# Side-chain swaps in a minibinder against an AsnC family regulator

The target was an AsnC family transcriptional regulator from Pseudomonadota.

Target sequence: MSAMDEKDRKIINILQKDADITNAALGEQVGLSGPGVHERIKRLKAAGIILGNRLMIDPEKVGRSLLSFVLLKTNGSQKQQQVAQLVKVPEIEEIHSTAGQFSILLKVRTEGPAQMEELYERLYEIPGIDTSETVIVFKSFLDRGTYVPDIAT

Starting binder sequence: SEEEEKEILKAIEEQIKAADALEKYFKKEYKKRGIAKFKKMISELKAVKRNLKALKEYLKETGDSERVKKLAALLGAIIRFALRLKRKYR

Folding the sequences together gives this model.
């Protein structure tokens, strides 16, 4: 946050809404030349603040309408190997190490029951997982990117 | 429709009964054999029952039969996986 000025924050917020905007058009909105915008974006990428671009896709329209979370409790020091196996499963969108009763949280989207069954076949072959629980999602009300405040600190 | 909702509720009740029977089976077999996959399956089947009970209430509150059928089928896949695990270790 302290490594970004007000124009950097505006650039990020505009790009989050329209990644296809030209540097010239973006410059008009933030008070910079096109080359000035280009240099700022380059710096933000080099600093690891901007990680890349990704299409926002409606999961229902591509047939992956069923969101669930899978909670795993692990028993030992095998988490790196467990995660390495989990990243290979395309139905898993997020993998998190968590505090509390469970130790791994998976965000999962499937097209249907066959893919869910295959997911469980993979999960049950991973050593060191003690328990699992699936939580179905009735409806998602909000899914959006990281908030970047306008105010520098 | 109201008739479709009644059929879905009946199917969910059958799933709850199946999950409960499998949970009892795996609890008994885990005490005897100590197979780690059975312990995982016990915890999952408990969660499946909770999900199915909540899904019944969601249907009654919303009438969203299409989404409920899809979610019930998802939970049914977990029940089918439990049945295959039972057969594999019979």
């Amino acid at each position: 946050m302290s490594a970004m000025d007000e124009k950097d924050r505006k650039i990020i917020n505009i790009l989050q809404k329209d990644a296809d905007i030209t540097n010239a058009a973006l410059g008009e909105q933030v008070g910079l030349s096109g080359p000035g915008v280009h240099e700022r974006i380059k710096r933000l990428k080099a600093a690891g603040i901007i990680l890349g671009n990704r299409l926002m896709i409606d999961p229902e329209k591509v047939g992956r309408s069923l969101l669930s979370f899978v909670l795993l409790k692990t028993n030992g020091s095998q988490k790196q190997q467990q995660v390495a196996q989990l990243v290979k499963v395309p139905e898993i969108e997020e993998i998190h190490s968590t505090a509390g009763q469970f130790s791994i949280l998976l965000k999962v989207r499937t097209e249907g029951p066959a893919q869910m069954e295959e997911l469980y076949e993979r999960l049950y072959e991973i050593p060191g997982i003690d328990t699992s629980e699936t939580v179905i999602v009735f409806k998602s009300f909000l899914d959006r990117g990281t908030y970047v405040p306008d105010i520098a600190t | 429709s109201e008739e479709e909702e009644k059929e879905i509720l009946k199917a969910i009740e059958e799933q709850i009964k199946a999950a409960d029977a499998l949970e009892k089976y795996f609890k008994k077999e885990y005490k005897k054999r100590g197979i780690a996959k059975f312990k995982k399956m016990i915890s999952e089947l408990k969660a499946v029952k909770r999900n199915l009970k909540a899904l019944k209430e969601y249907l009654k509150e919303t009438g969203d039969s299409e989404r409920v059928k899809k979610l019930a089928a998802l939970l049914g896949a977990i029940i089918r996986f439990a049945l295959r695990l039972k057969r594999k270790y019979r």

All structures and binding changes described here were predicted by computation, not observed in experiments.

## p.Met41Arg

Met41, in the binder's second helix, lay against target Tyr124 and shared a backbone hydrogen bond with it. Predicted affinity following p.Met41Arg was essentially unchanged, so the starting design remained the baseline, the best design so far. Arg41 only grazed Tyr124, while binder Glu44 gained a hydrogen bond to that tyrosine. Such adjustments may have offset the lost packing.

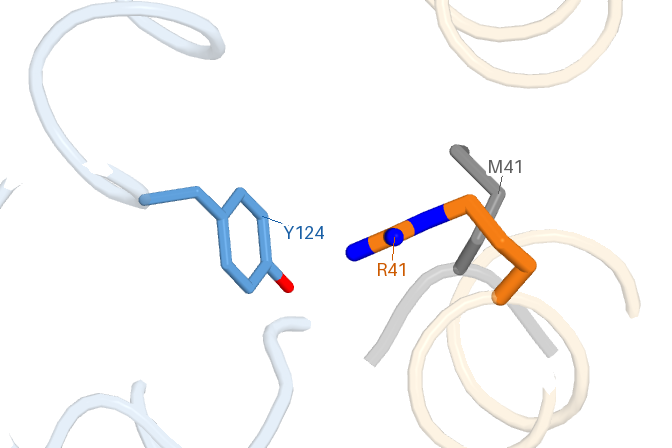
The p.Met41Arg swap beside target Tyr124, with the old side chain in gray, the new one in orange and target residues in blue. These views use one predicted model apiece and draw its polar contacts as dashes; only those that persist from model to model count as bonds in the text.

## p.Ala73Ser and p.Leu75Phe

In the binder's third helix, Ala73 brushed target Pro113 and Leu75 rested on target Ile136. With both swaps in place, the variant was predicted to underperform the baseline by a wide margin. Ser73 packed against Pro113 and Phe75 still met Ile136, but binder Ile78 lost target Thr134. The bulkier ring may have disturbed nearby packing, although neither swap was isolated.

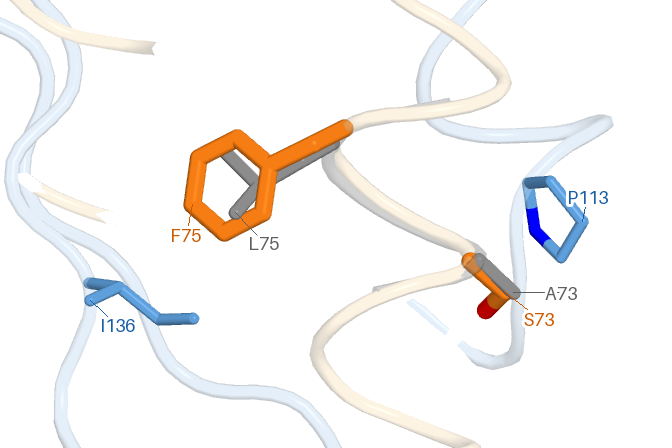
The p.Leu75Phe and p.Ala73Ser swaps with target Pro113 and Ile136.

## p.Ala73Trp and p.Ala77Leu

Both binder alanines faced target Pro113, Ala73 loosely and Ala77 closely. Given these swaps, modelled binding dropped sharply. No reliable bound arrangement emerged, so new contacts could not be assigned. One or both larger side chains may have lacked room against the target helix.

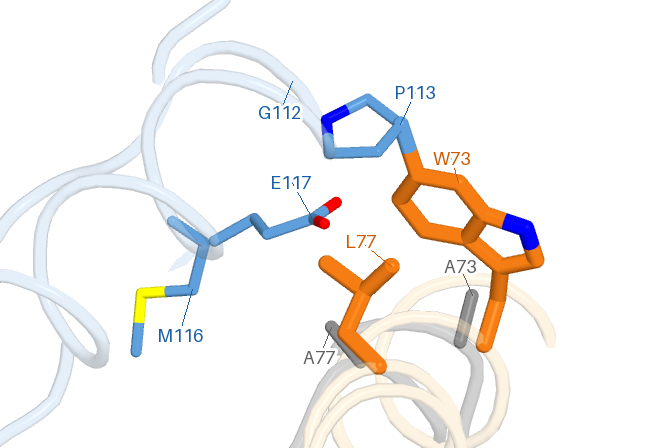
The p.Ala77Leu and p.Ala73Trp swaps with target Gly112, Pro113, Met116 and Glu117.

## p.Leu71Lys

Leu71, in the binder's third helix, contacted target Ile136 and Phe138. As for p.Leu71Lys, the variant was expected to bind about as tightly as the baseline, which was retained. Lys71 traded that hydrophobic packing for a hydrogen bond to the backbone of target Val137. Its long, amine-tipped side chain apparently recovered about as much as it gave up.

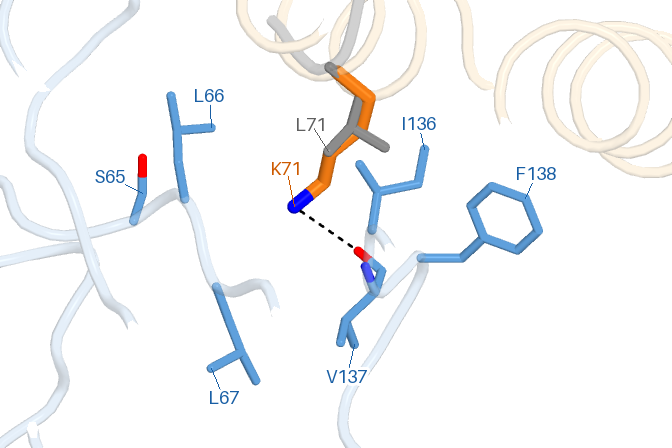
The p.Leu71Lys swap with target Leu66, Ile136, Val137 and Phe138.

## p.Glu44Tyr and p.Leu75Ile

Glu44, in the binder's second helix, anchored a hydrogen-bond network with target Tyr120 and the strand from Ser132 to Thr134. Binder Leu75 lay on target Ile136. Once edited at both sites, the binder was predicted to bind far less strongly. Ile75 kept its contact. Tyr44 packed against target Tyr120, Tyr124 and Ser132 and bonded to the Tyr124 backbone, but the original network disappeared. That loss was a plausible cause, though the branched isoleucine could also have contributed.

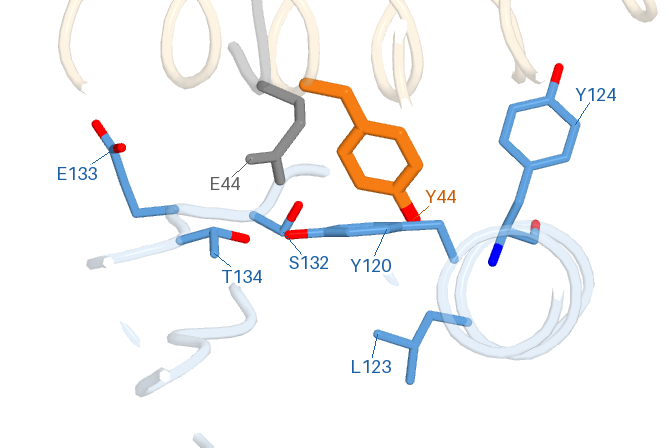
The p.Glu44Tyr swap with target Tyr120, Tyr124, Ser132, Glu133 and Thr134.

## p.Lys70Pro and p.Leu75Arg

Binder Lys70 leaned on target Leu66, and binder Leu75 on target Ile136. Computed affinity following these swaps was much lower, and the complex could not be modelled with confidence. Proline tends to break helices, and arginine brought charge to a hydrophobic contact, so either could have been responsible.

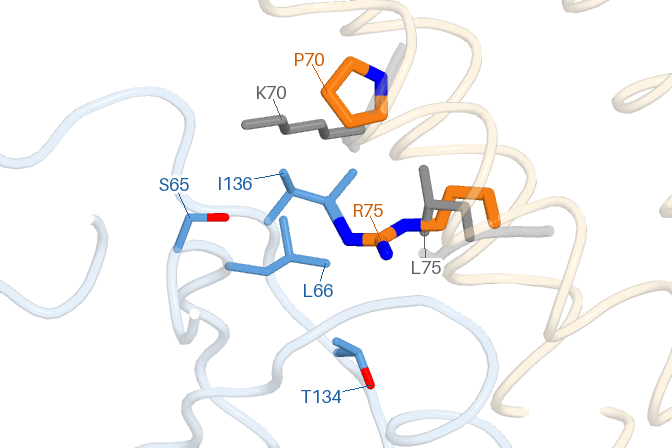
The p.Leu75Arg and p.Lys70Pro swaps with target Ser65, Leu66, Thr134 and Ile136.

## p.Asn51Asp and p.Arg80Tyr

Asn51, in the binder's second helix, hydrogen-bonded to the backbone of target Thr134 and Ile136. Arg80, in the third, formed a salt bridge with target Glu117. With both swaps in place, the variant underperformed the baseline in the prediction. Asp51 kept its contacts with Ile136 but lost the Thr134 bond, possibly because aspartate lacks the amide hydrogen donor. Tyr80 touched Glu117 without pairing with its charge. Either loss might have mattered.

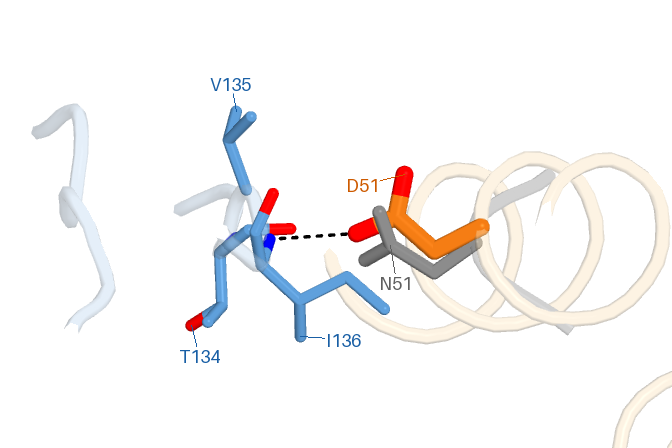
The p.Asn51Asp swap with target Thr134, Val135 and Ile136.

## p.Lys39His

Lys39, in the binder's second helix, formed a salt bridge with Asp130 in the target. Given p.Lys39His, predicted binding stayed roughly level and the baseline stood. His39 made only glancing contact with target Asp130 and Thr131, suggesting that the salt bridge contributed little.

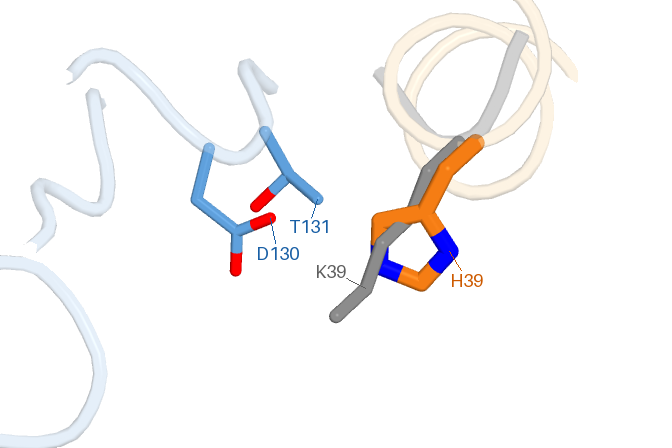
The p.Lys39His swap with target Asp130 and Thr131.

## p.Glu44Leu and p.Tyr58Arg

Binder Glu44 bonded to target Tyr120 and the neighbouring strand, while Tyr58, further along the same helix, lay against target Phe138. This variant was expected to bind much more loosely than the baseline. Arg58 still reached Phe138, but Leu44 retained only packing on Tyr120. Leucine's side chain cannot form hydrogen bonds, which probably contributed, although losing the ring at binder position 58 remained another explanation.

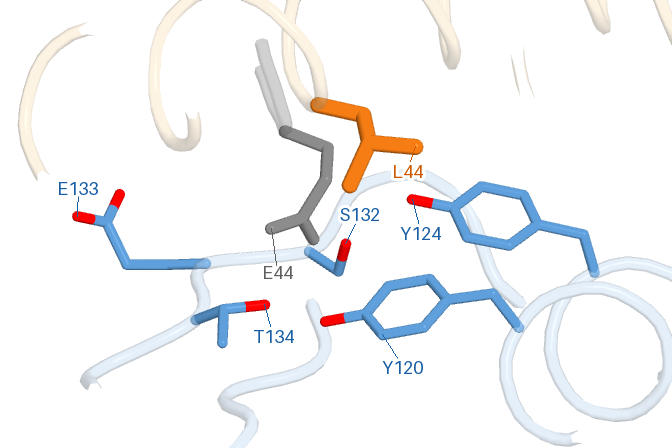
The p.Glu44Leu swap with target Tyr120, Tyr124, Ser132, Glu133 and Thr134.

## p.Met41Gln and p.Leu71Ala

Binder Met41 contacted target Tyr124, and binder Leu71 covered target Ile136 and Phe138. When edited at both positions, the binder was predicted to bind far less strongly. Gln41 hydrogen-bonded to Tyr124, whereas Ala71 scarcely reached target Leu66 and Ile136. Unlike the earlier lysine, alanine offered no hydrogen bond in exchange for the lost packing. That may have been costly, but the effect of Gln41 was not separated.

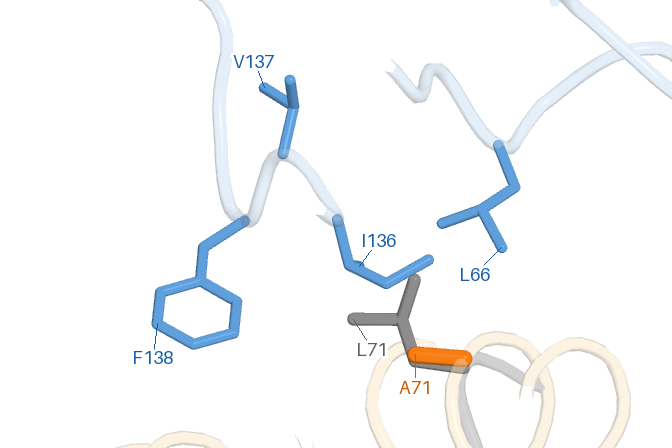
The p.Leu71Ala swap with target Leu66, Ile136, Val137 and Phe138.

## p.Glu44Asp and p.Ala54Glu

Binder Glu44 linked target Tyr120 to the Ser132–Thr134 strand, and Ala54, in the same binder helix, lightly touched target Phe138. Predicted affinity following these swaps was higher, and this variant became the baseline. Asp44 gave up target Glu133 and Thr134, kept hydrogen bonds to Tyr120 and Ser132, and added one to Tyr124. Glu54 remained marginal to the interface, and binder Met41 lost its packing on Tyr124. The shorter carboxylate may have fitted better between the two tyrosines and the serine, but the gain belonged to the pair of swaps.

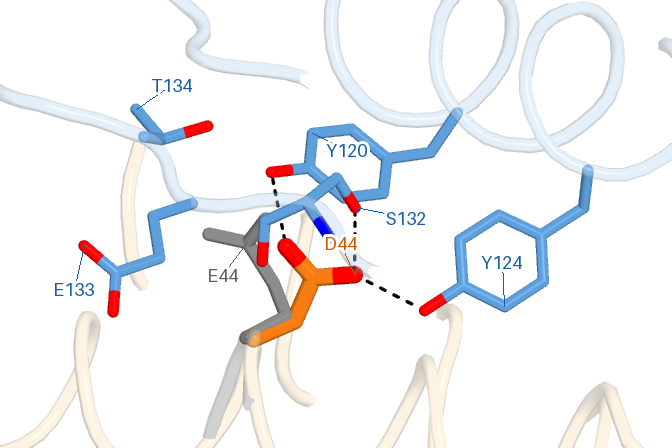
The p.Glu44Asp swap with target Tyr120, Tyr124, Ser132, Glu133 and Thr134.

## p.Ser43Asp

Ser43, in the binder's second helix, touched target Thr131 and hydrogen-bonded to the backbone of target Ser132. With p.Ser43Asp in place, the variant was predicted to underperform the new baseline. Asp43 bonded to Thr131 instead, while binder Asp44 lost its bond to target Tyr120 and binder Lys39 its salt bridge to target Asp130. A second carboxylate beside Asp44, near the target's acidic Asp130 and Glu133, may have unsettled the network.

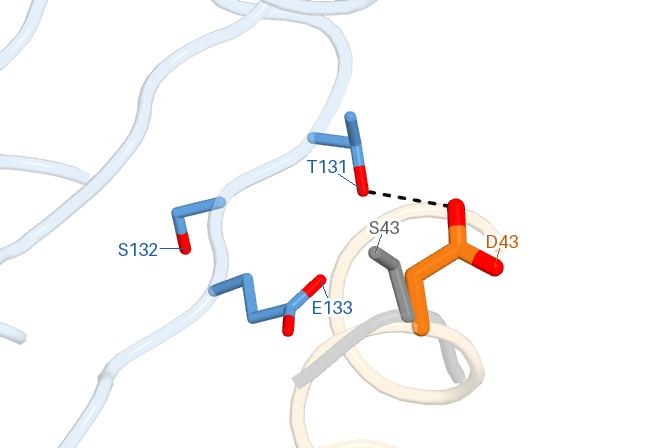
The p.Ser43Asp swap with target Thr131, Ser132 and Glu133.

## p.Tyr58Trp

Binder Tyr58 rested on Phe138 in a target loop. Given p.Tyr58Trp, computed binding stayed about level, and the swap was not carried forward. Trp58 met the same residue, so the larger ring apparently fitted without adding anything useful.

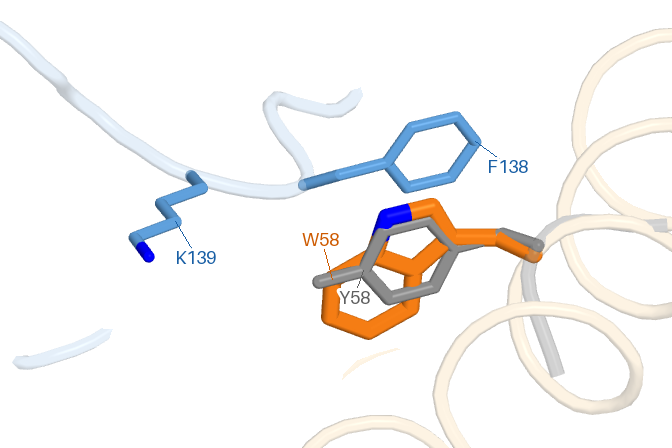
The p.Tyr58Trp swap with target Phe138 and Lys139.

## p.Asp44Val

Binder Asp44 hydrogen-bonded to target Tyr120, Tyr124 and Ser132. In the case of p.Asp44Val, the variant was expected to bind more loosely than the baseline. Val44 lost all of those bonds and only skimmed the site. As a lone swap, it supported the inference drawn from tyrosine and leucine that this position favored a carboxylate able to accept several hydrogen bonds.

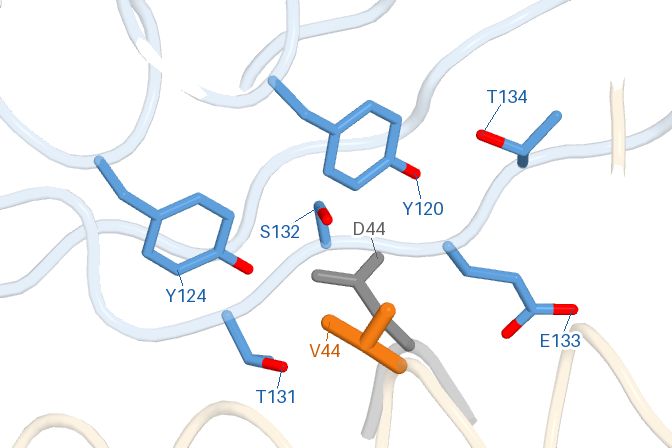
The p.Asp44Val swap with target Tyr120, Tyr124, Thr131 and Ser132.

## p.Lys40Met

Lys40, in the binder's second helix, lay across target Tyr124, Ile129, Asp130 and Thr131, with hydrogen bonds involving Tyr124 and the Ile129 backbone. When edited by p.Lys40Met, the binder was predicted to bind more strongly, and the variant became the baseline. Met40 gave up Asp130 and the Ile129 bond but added packing on target Leu123 and Ser132, and binder Met41 regained its packing on Tyr124. An uncharged, flexible chain probably suited the hydrophobic recess between the target's helix and loop better than a charged amine did.

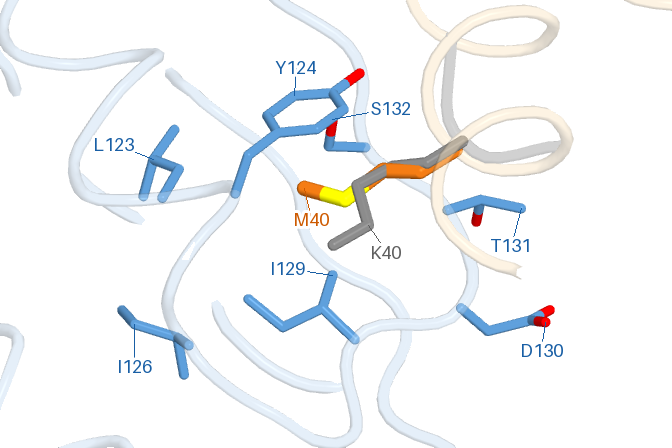
The p.Lys40Met swap with target Leu123, Tyr124, Ile129, Asp130, Thr131 and Ser132.

## The resulting design

The best design carried p.Lys40Met, p.Glu44Asp and p.Ala54Glu. Its interface was modelled with confidence, and its predicted binding was far better than that of the starting design.

Final binder sequence: SEEEEKEILKAIEEQIKAADALEKYFKKEYKKRGIAKFKMMISDLKAVKRNLKELKEYLKETGDSERVKKLAALLGAIIRFALRLKRKYR

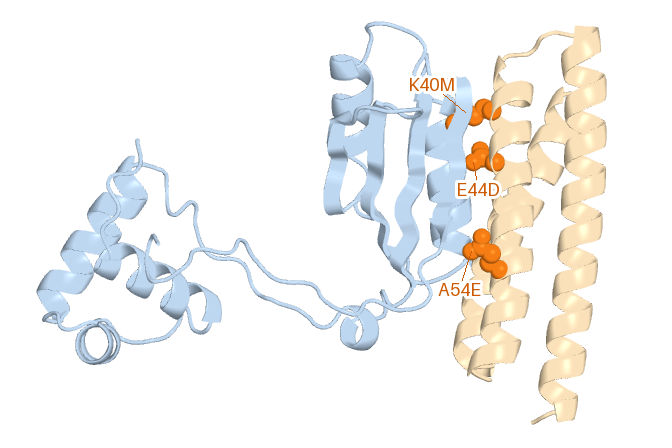
The final complex, with the target in pale blue, the binder in pale orange and the side chains that differ from the start as orange spheres.

## What the predictions favored for this target

The clearest preferences lay around target Tyr120, Leu123, Tyr124 and Ser132. Here the predictions favored methionine over lysine at binder position 40 and a carboxylate at 44, with aspartate, introduced alongside Glu54, in the best design. Serine was preferred to aspartate at binder position 43.

A hydrophobic surface formed by target Leu66, Met116, Ile136 and Phe138 was covered by binder Leu55, Tyr58, Leu71, Leu74, Leu75 and Ile78, while binder Phe81 met the two target tyrosines. Binder position 58 accepted either tyrosine or tryptophan, and 71 either leucine or lysine. Arginine at 41 and histidine at 39 were also tolerated. Binder Asn51 bonded to the target strand, and binder Arg50, Arg67, Arg80 and Arg84 paired with target glutamates, although their individual contributions were not tested.

The predictions argued against nonpolar or aromatic side chains at binder position 44 and against an added acid at 43. Paired swaps gave less certain grounds for avoiding proline at binder position 70, alanine at 71, bulk at 73 and 77, replacement of Leu75, and the combined loss of Asn51 and Arg80.